The binder, a nanobody, covers a stretch of β-strand, a short loop and one face of the adjoining helix on its target, a DUF4177 domain-containing protein from Streptomycetaceae. Every structure and binding outcome described here is computed, not measured.

Target: MTWEQDHAVYRVYFWDTASNQSHEYQVSEADVDEVLDWTRREAESQGWTYTVYAQVSDEGRPGLVRLCGVMGDPFAA

Starting nanobody: EVQLVESGGGLVQPGGSLTLSCAASGSGWTPIIQAWYRQAPGKKRELVAGIDNEGTINYMDSVKGRFTISRDNAKNSVYLQMNSLRAEDTAVYYCTAEFRRIGSSMSVQYWGQGTLVTVSS

Co-folded model of the target and the binder:
């Protein structure tokens, strides 16, 4: 089965390592260029790093494909 | 940047009342506050009450008749009136909202930081 989705759903994490906080957004109804432009500007404005994923589903199994940004969760472990 | 701030939590006796408030803001974004969730220690987060974009309201069964959700679009705020509080209502209460970027179709979902409600004698 082959399918197409015109707008992917994204998961954006901002990592504020100075205050040990993260901010998670689920982003929809936009092309990736708008999502990345927003993410980079917000991170630069706040002095944060970030990670952007596309959300995927394979036979009902949820997953994330990392598109850019920091690998891993800086606050995990 | 978007913000979603809960307030109004506190310590209350069983049978008492509290009003929770959730205020949304963000220059360049139009907020729509959608729901209250709660999470007690060691339990899963659960939907308490929601309002959809058309104004349809739903409640979890255990709070029906005791809790009332309302929305003030002019203030970008949502309220949860909690009456006849019970010990099992003790939890951190979170609101969630959709923010739509002005000038585009881009939409984000965001969660507040939570406000603690403790029901204890």
């Amino acid at each position: 089965m082959t399918w197409e989705q015109d707008h992917a759903v994204y998961r954006v994490y901002f990592w504020d390592t100075a205050s040990n906080q993260s901010h998670e957004y689920q982003v929809s109804e936009a092309d990736v260029d708008e999502v990345l432009d927003w993410t980079r500007r917000e991170a630069e404005s706040q002095g944060w790093t970030y990670t952007v994923y596309a959300q995927v589903s394979d036979e009902g199994r949820p997953g994330l494909v990392r598109l850019c940004g920091v690998m891993g969760d800086p606050f995990a472990a | 940047e978007v913000q979603l701030v809960e307030s109004g939590g506190g310590l209350v006796q069983p049978g008492g009342s509290l009003t929770l408030s959730c205020a949304a803001s963000g220059s360049g974004w139009t907020p729509i506050i959608q729901a209250w969730y709660r999470q007690a220690p060691g339990k899963k987060r659960e939907l308490v009450a929601g309002i959809d974009n058309e104004g349809t309201i739903n409640y979890m069964d255990s709070v029906k008749g005791r809790f009332t959700i309302s929305r003030d679009n002019a203030k970008n705020s949502v309220y949860l009136q909690m009456n006849s509080l019970r010990a099992e209502d003790t939890a951190v209460y979170y609101c969630t909202a959709e923010f739509r970027r002005i000038g585009s179709s881009m939409s984000v979902q965001y969660w507040g930081q939570g406000t603690l409600v403790t029901v204890s004698s």

Residues are numbered sequentially along each chain, not by an antibody scheme. Each step mutates the template, the best design so far.

The first step combines three mutations in the binder's CDR3 loop: Arg101 to Ser, Ser104 to Thr and Val108 to Asn. Arg101 forms a salt bridge with target Glu34, Ser104 hydrogen-bonds to the same glutamate, and Val108 rests against target Tyr25 and Val27. The predicted interaction suffers greatly, and no reliable pose emerges. Losing a charge pair and making a nonpolar contact polar could both contribute, but their effects cannot be separated. The template stands.

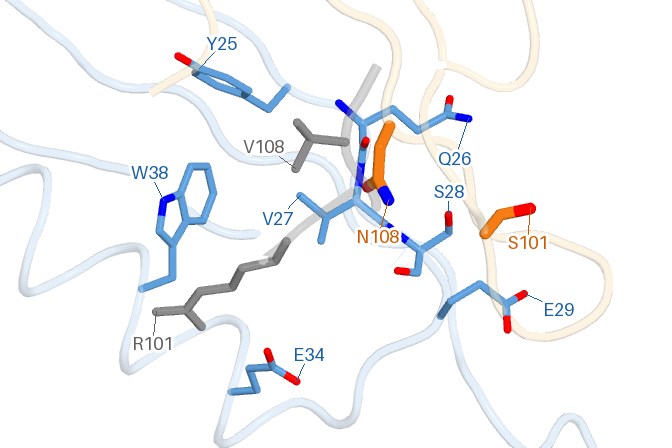
Val108 to Asn and Arg101 to Ser, laid onto the template's pose near target Tyr25, Val27 and Glu34, with old side chains gray, new ones orange and target residues blue. Throughout, dashed lines are the polar contacts of just the one model drawn; the text counts only contacts that most of the models share.

Next, binder Met106 becomes Phe. The methionine lies among target Val27, Ala30, Glu34 and Trp38, and its backbone hydrogen-bonds to that of Glu29. For predicted binding, the mutation is highly detrimental and is discarded. The variant cannot be placed with confidence, perhaps because a rigid ring does not fit between strand and helix as a flexible chain does.

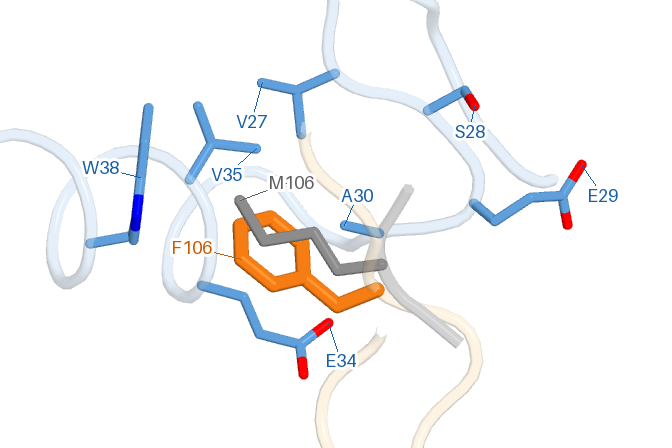
Met106 to Phe, with target Val27, Ala30, Glu34 and Trp38.

Consider Val108 to Leu, at the binder position touching target Tyr25 and Val27. It helps modelled binding and enters the template. Leucine keeps both contacts and also reaches Trp38 on the target helix, so its extra carbon probably fills the hydrophobic patch more completely.

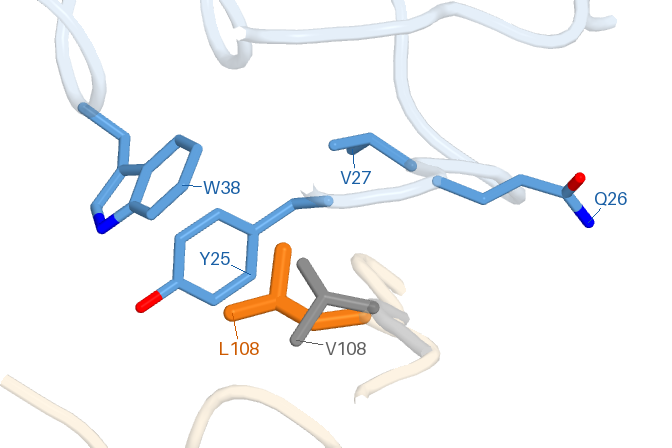
Val108 to Leu, with target Tyr25, Val27 and Trp38.

Met106 to Leu alters the binder side chain lodged among target Val27, Ala30, Glu34 and Trp38. It is expected to weaken binding greatly and is not kept. The pose shifts, and leucine touches only Trp38. Binder Arg101 and Ser104 lose target Glu34, while Ser105 loses its hydrogen bond to the target's Glu29 backbone. Hydrophobicity alone seems insufficient here: a branched side chain may seat poorly and displace its neighbors.

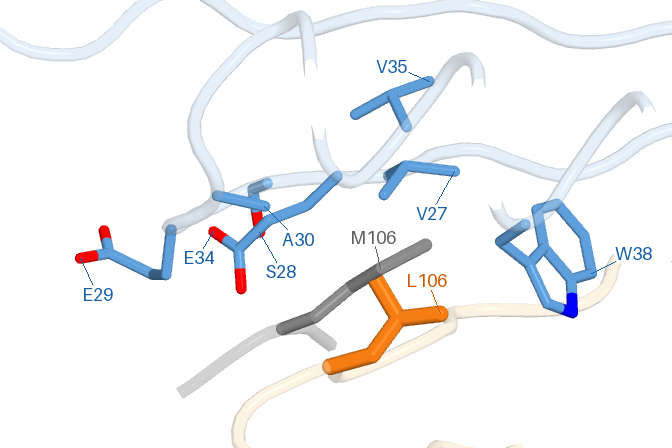
Met106 to Leu, with target Val27, Ala30, Glu34 and Trp38.

Binder Gln109, which pairs backbone to backbone with target Gln26, is next changed to Phe. The predicted interaction is essentially unaffected, and the template keeps Gln. Phenylalanine makes the same hydrogen bond, which plausibly explains the tolerance, since that bond uses no side-chain atoms.

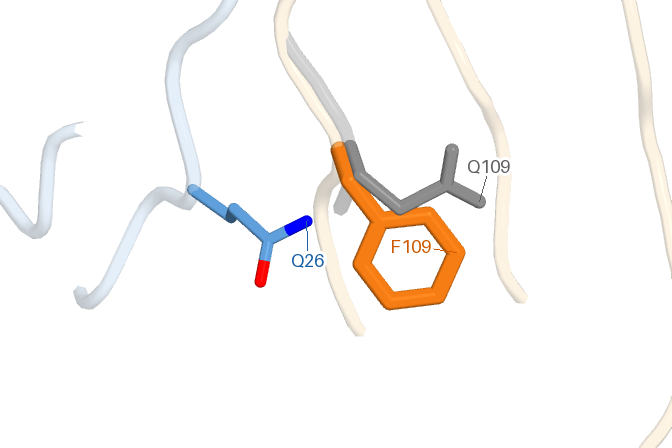
Gln109 to Phe, with target Gln26.

Met106 to His again replaces the binder's contact with target Val27, Ala30, Glu34 and Trp38. In terms of computed binding, it is severely detrimental, so Met stays. No dependable pose is found. Histidine is rigid and polar, and together with Phe and Leu it suggests that this pocket needs a slender, flexible, nonpolar chain.

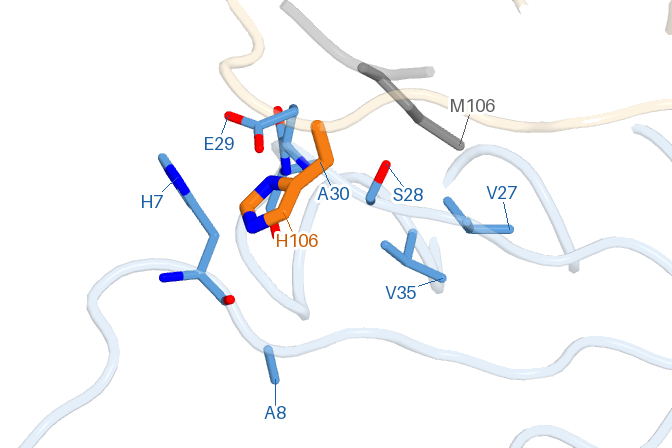
Met106 to His, laid onto the template's pose near target Val27, Ala30 and Val35.

Now take Leu108 to Asn, where the binder's leucine meets target Tyr25, Val27 and Trp38. It badly hurts predicted binding and is dropped. The complex has no well-defined pose. Asparagine is close to leucine in size, so the likely problem is burying an amide against nonpolar groups.

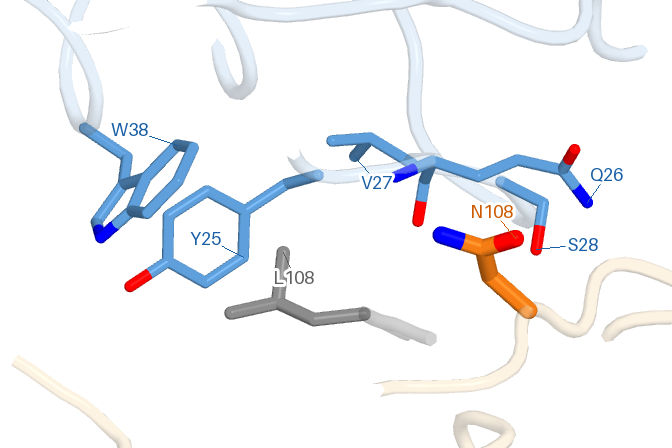
Leu108 to Asn, laid onto the template's pose near target Tyr25, Val27 and Trp38.

Leu108 to His puts a ring in the binder opposite those same target residues. It is expected to weaken binding sharply, and Leu remains. Again the binder's placement is uncertain. Although histidine can stack with aromatic residues, this patch appears to prefer an aliphatic partner.

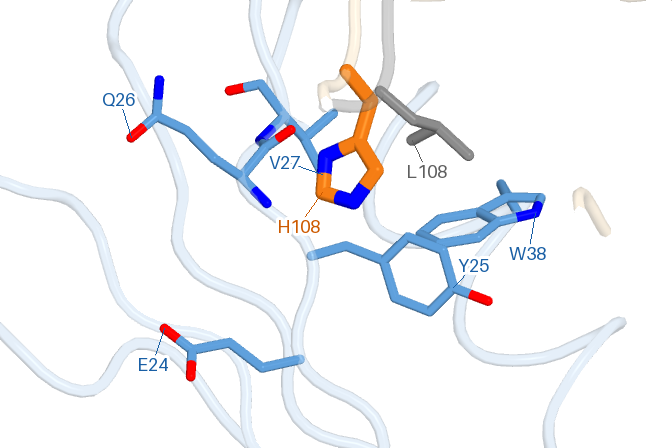
Leu108 to His, laid onto the template's pose near target Tyr25, Val27 and Trp38.

The next step changes binder Arg101 to Ile. The arginine pairs with target Glu34 but also sits near the positive charge of target Arg41. The modelled interaction benefits, and this variant becomes the template. Isoleucine only grazes target Trp38, yet contacts change elsewhere. In the binder framework, Gln3 gains a hydrogen bond to target Gln21, and Arg45 gains a salt bridge to target Glu24 while nearing the like-charged Arg11. Binder Val2 and Trp29 lose their packing, and Met106 loses its backbone bond. The gain may reflect relief from Arg41 repulsion or this wider resettling.

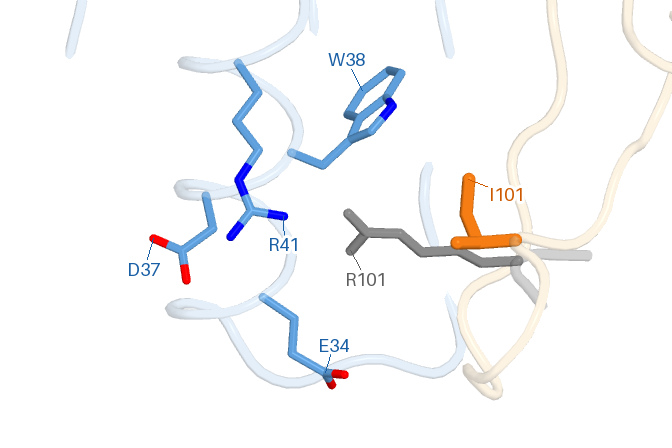
Arg101 to Ile, with target Glu34, Asp37, Trp38 and Arg41.

Binder Tyr110, which hydrogen-bonds to target His23 and lies against both His23 and Tyr25, is now mutated to Leu. As far as predicted binding goes, this is about neutral, and Tyr is retained. Leucine keeps only the Tyr25 contact, while binder Gln3 comes to touch His23. Nonpolar contact with Tyr25 may be most of what this position needs.

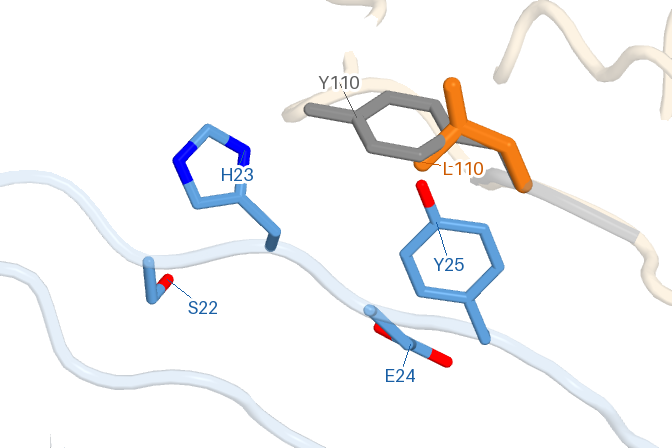
Tyr110 to Leu, with target His23 and Tyr25.

Turn to three binder mutations made together: Arg100 to His, Ile101 back to Arg, and Ser107 to Leu. Arg100 has no persistent target contact, Ile101 brushes target Trp38, and Ser107 shares a backbone hydrogen bond with target Ser28. The combination helps predicted binding, and all three pass into the template.

His100 likewise finds no steady partner. Arg101 now forms salt bridges with target Glu34 and Asp37 and leans on Trp38, though it remains near Arg41. Leu107 keeps the backbone bond and adds packing against target Glu29, while binder Gln3 loses its bond to Gln21. The added contacts may explain the gain, but no single mutation can be credited.

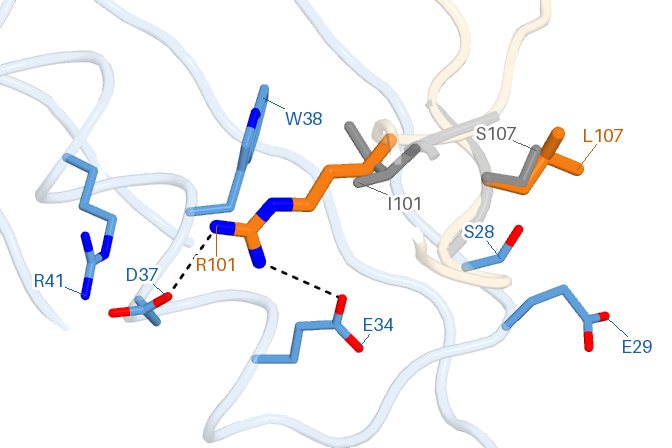
Ser107 to Leu and Ile101 to Arg, with target Ser28, Glu29, Glu34, Asp37 and Trp38.

Ser105 to Val replaces a binder residue that hydrogen-bonds to the backbone of target Glu29. It is expected to leave binding much as it is, and is not adopted. Valine loses the bond and only skims Glu29, suggesting that the bond contributes little.

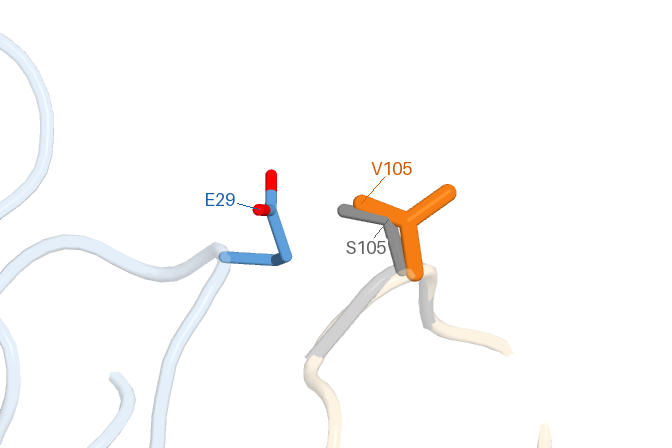
Ser105 to Val, with target Glu29.

Ser105 to Gly removes the binder side chain at that same Glu29 contact. The computed interaction is largely unaffected, and the template is unchanged. Glycine makes only faint contact with the glutamate, so side-chain bulk seems unnecessary here.

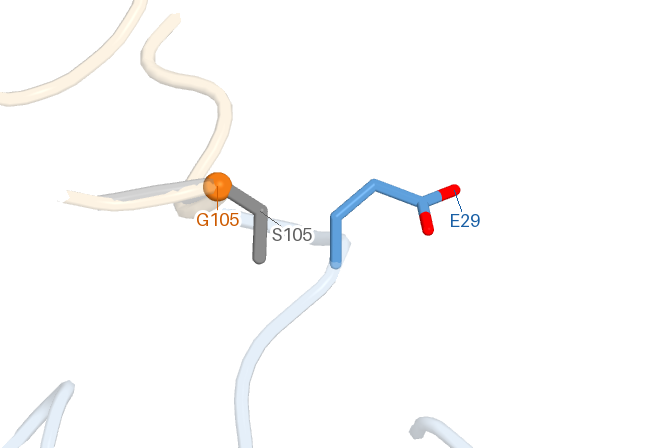
Ser105 to Gly, with target Glu29.

Ser105 to Asp swaps the binder's hydrogen-bonding serine for a negative charge beside target Glu29. For modelled binding it is roughly neutral, and Ser stays. Aspartate hardly meets Glu29, and may escape repulsion by facing solvent.

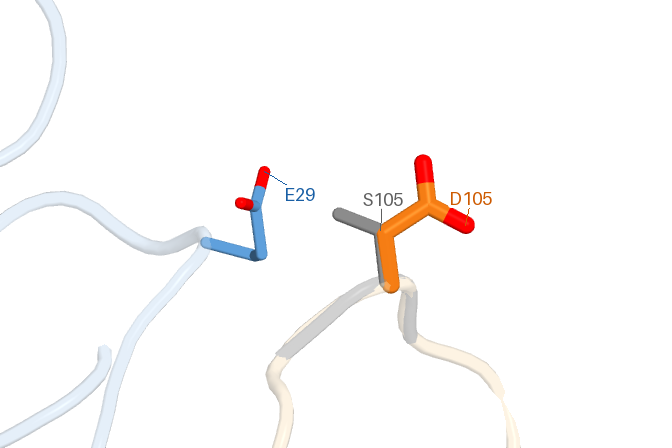
Ser105 to Asp, with target Glu29.

Consider next Tyr110 to His, where the binder's tyrosine engages target His23 and Tyr25. It hurts predicted binding and is set aside. Histidine keeps only the Tyr25 contact, just as the tolerated leucine does, so the contacts at this position do not explain the difference. Its greater polarity may make it a poorer packing partner.

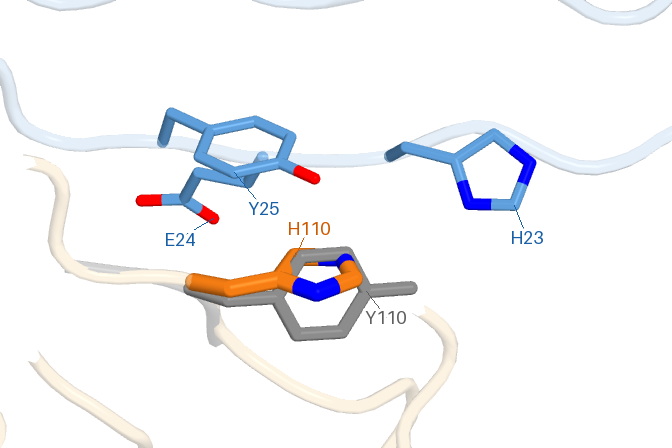
Tyr110 to His, with target His23 and Tyr25.

Leu107 to Ile moves the branch point of a binder residue that bonds to the backbone of target Ser28 and rests on Glu29. Binding is expected to stay about the same, and Leu is kept. Both contacts survive, and binder Gln109 adds packing against target Gln26. This position apparently accepts either shape.

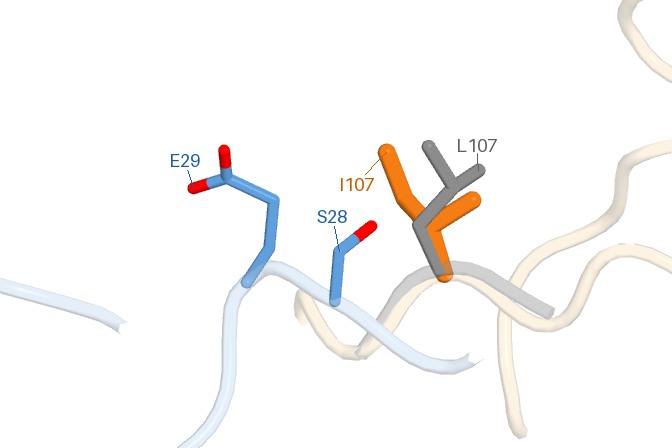
Leu107 to Ile, with target Ser28 and Glu29.

The best design overall carries Arg100 to His, Ser107 to Leu and Val108 to Leu, with Arg101 restored. Its interface is confidently modelled, and its predicted binding is far better than that of the start.

Final nanobody: EVQLVESGGGLVQPGGSLTLSCAASGSGWTPIIQAWYRQAPGKKRELVAGIDNEGTINYMDSVKGRFTISRDNAKNSVYLQMNSLRAEDTAVYYCTAEFHRIGSSMLLQYWGQGTLVTVSS

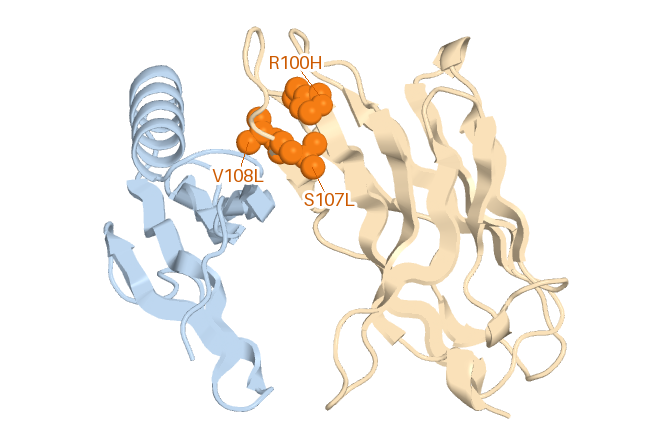
The final complex, with the target pale blue, the binder pale orange and side chains that differ from the start as orange spheres.

Against this target, the predictions favor a CDR3 that pairs its backbone with the target strand, through binder positions 107 and 109, and sets nonpolar side chains between strand and helix. They favor Met at 106, Leu at 108 to span target Tyr25, Val27 and Trp38, and Tyr or Leu at 110. Position 101 seems to depend on context, with Arg in the best design reaching both target Glu34 and Asp37. Binder positions 105, 107 and 109 tolerate the replacements tried. The predictions argue against rings or branching at 106, polar residues at 108, and His at 110.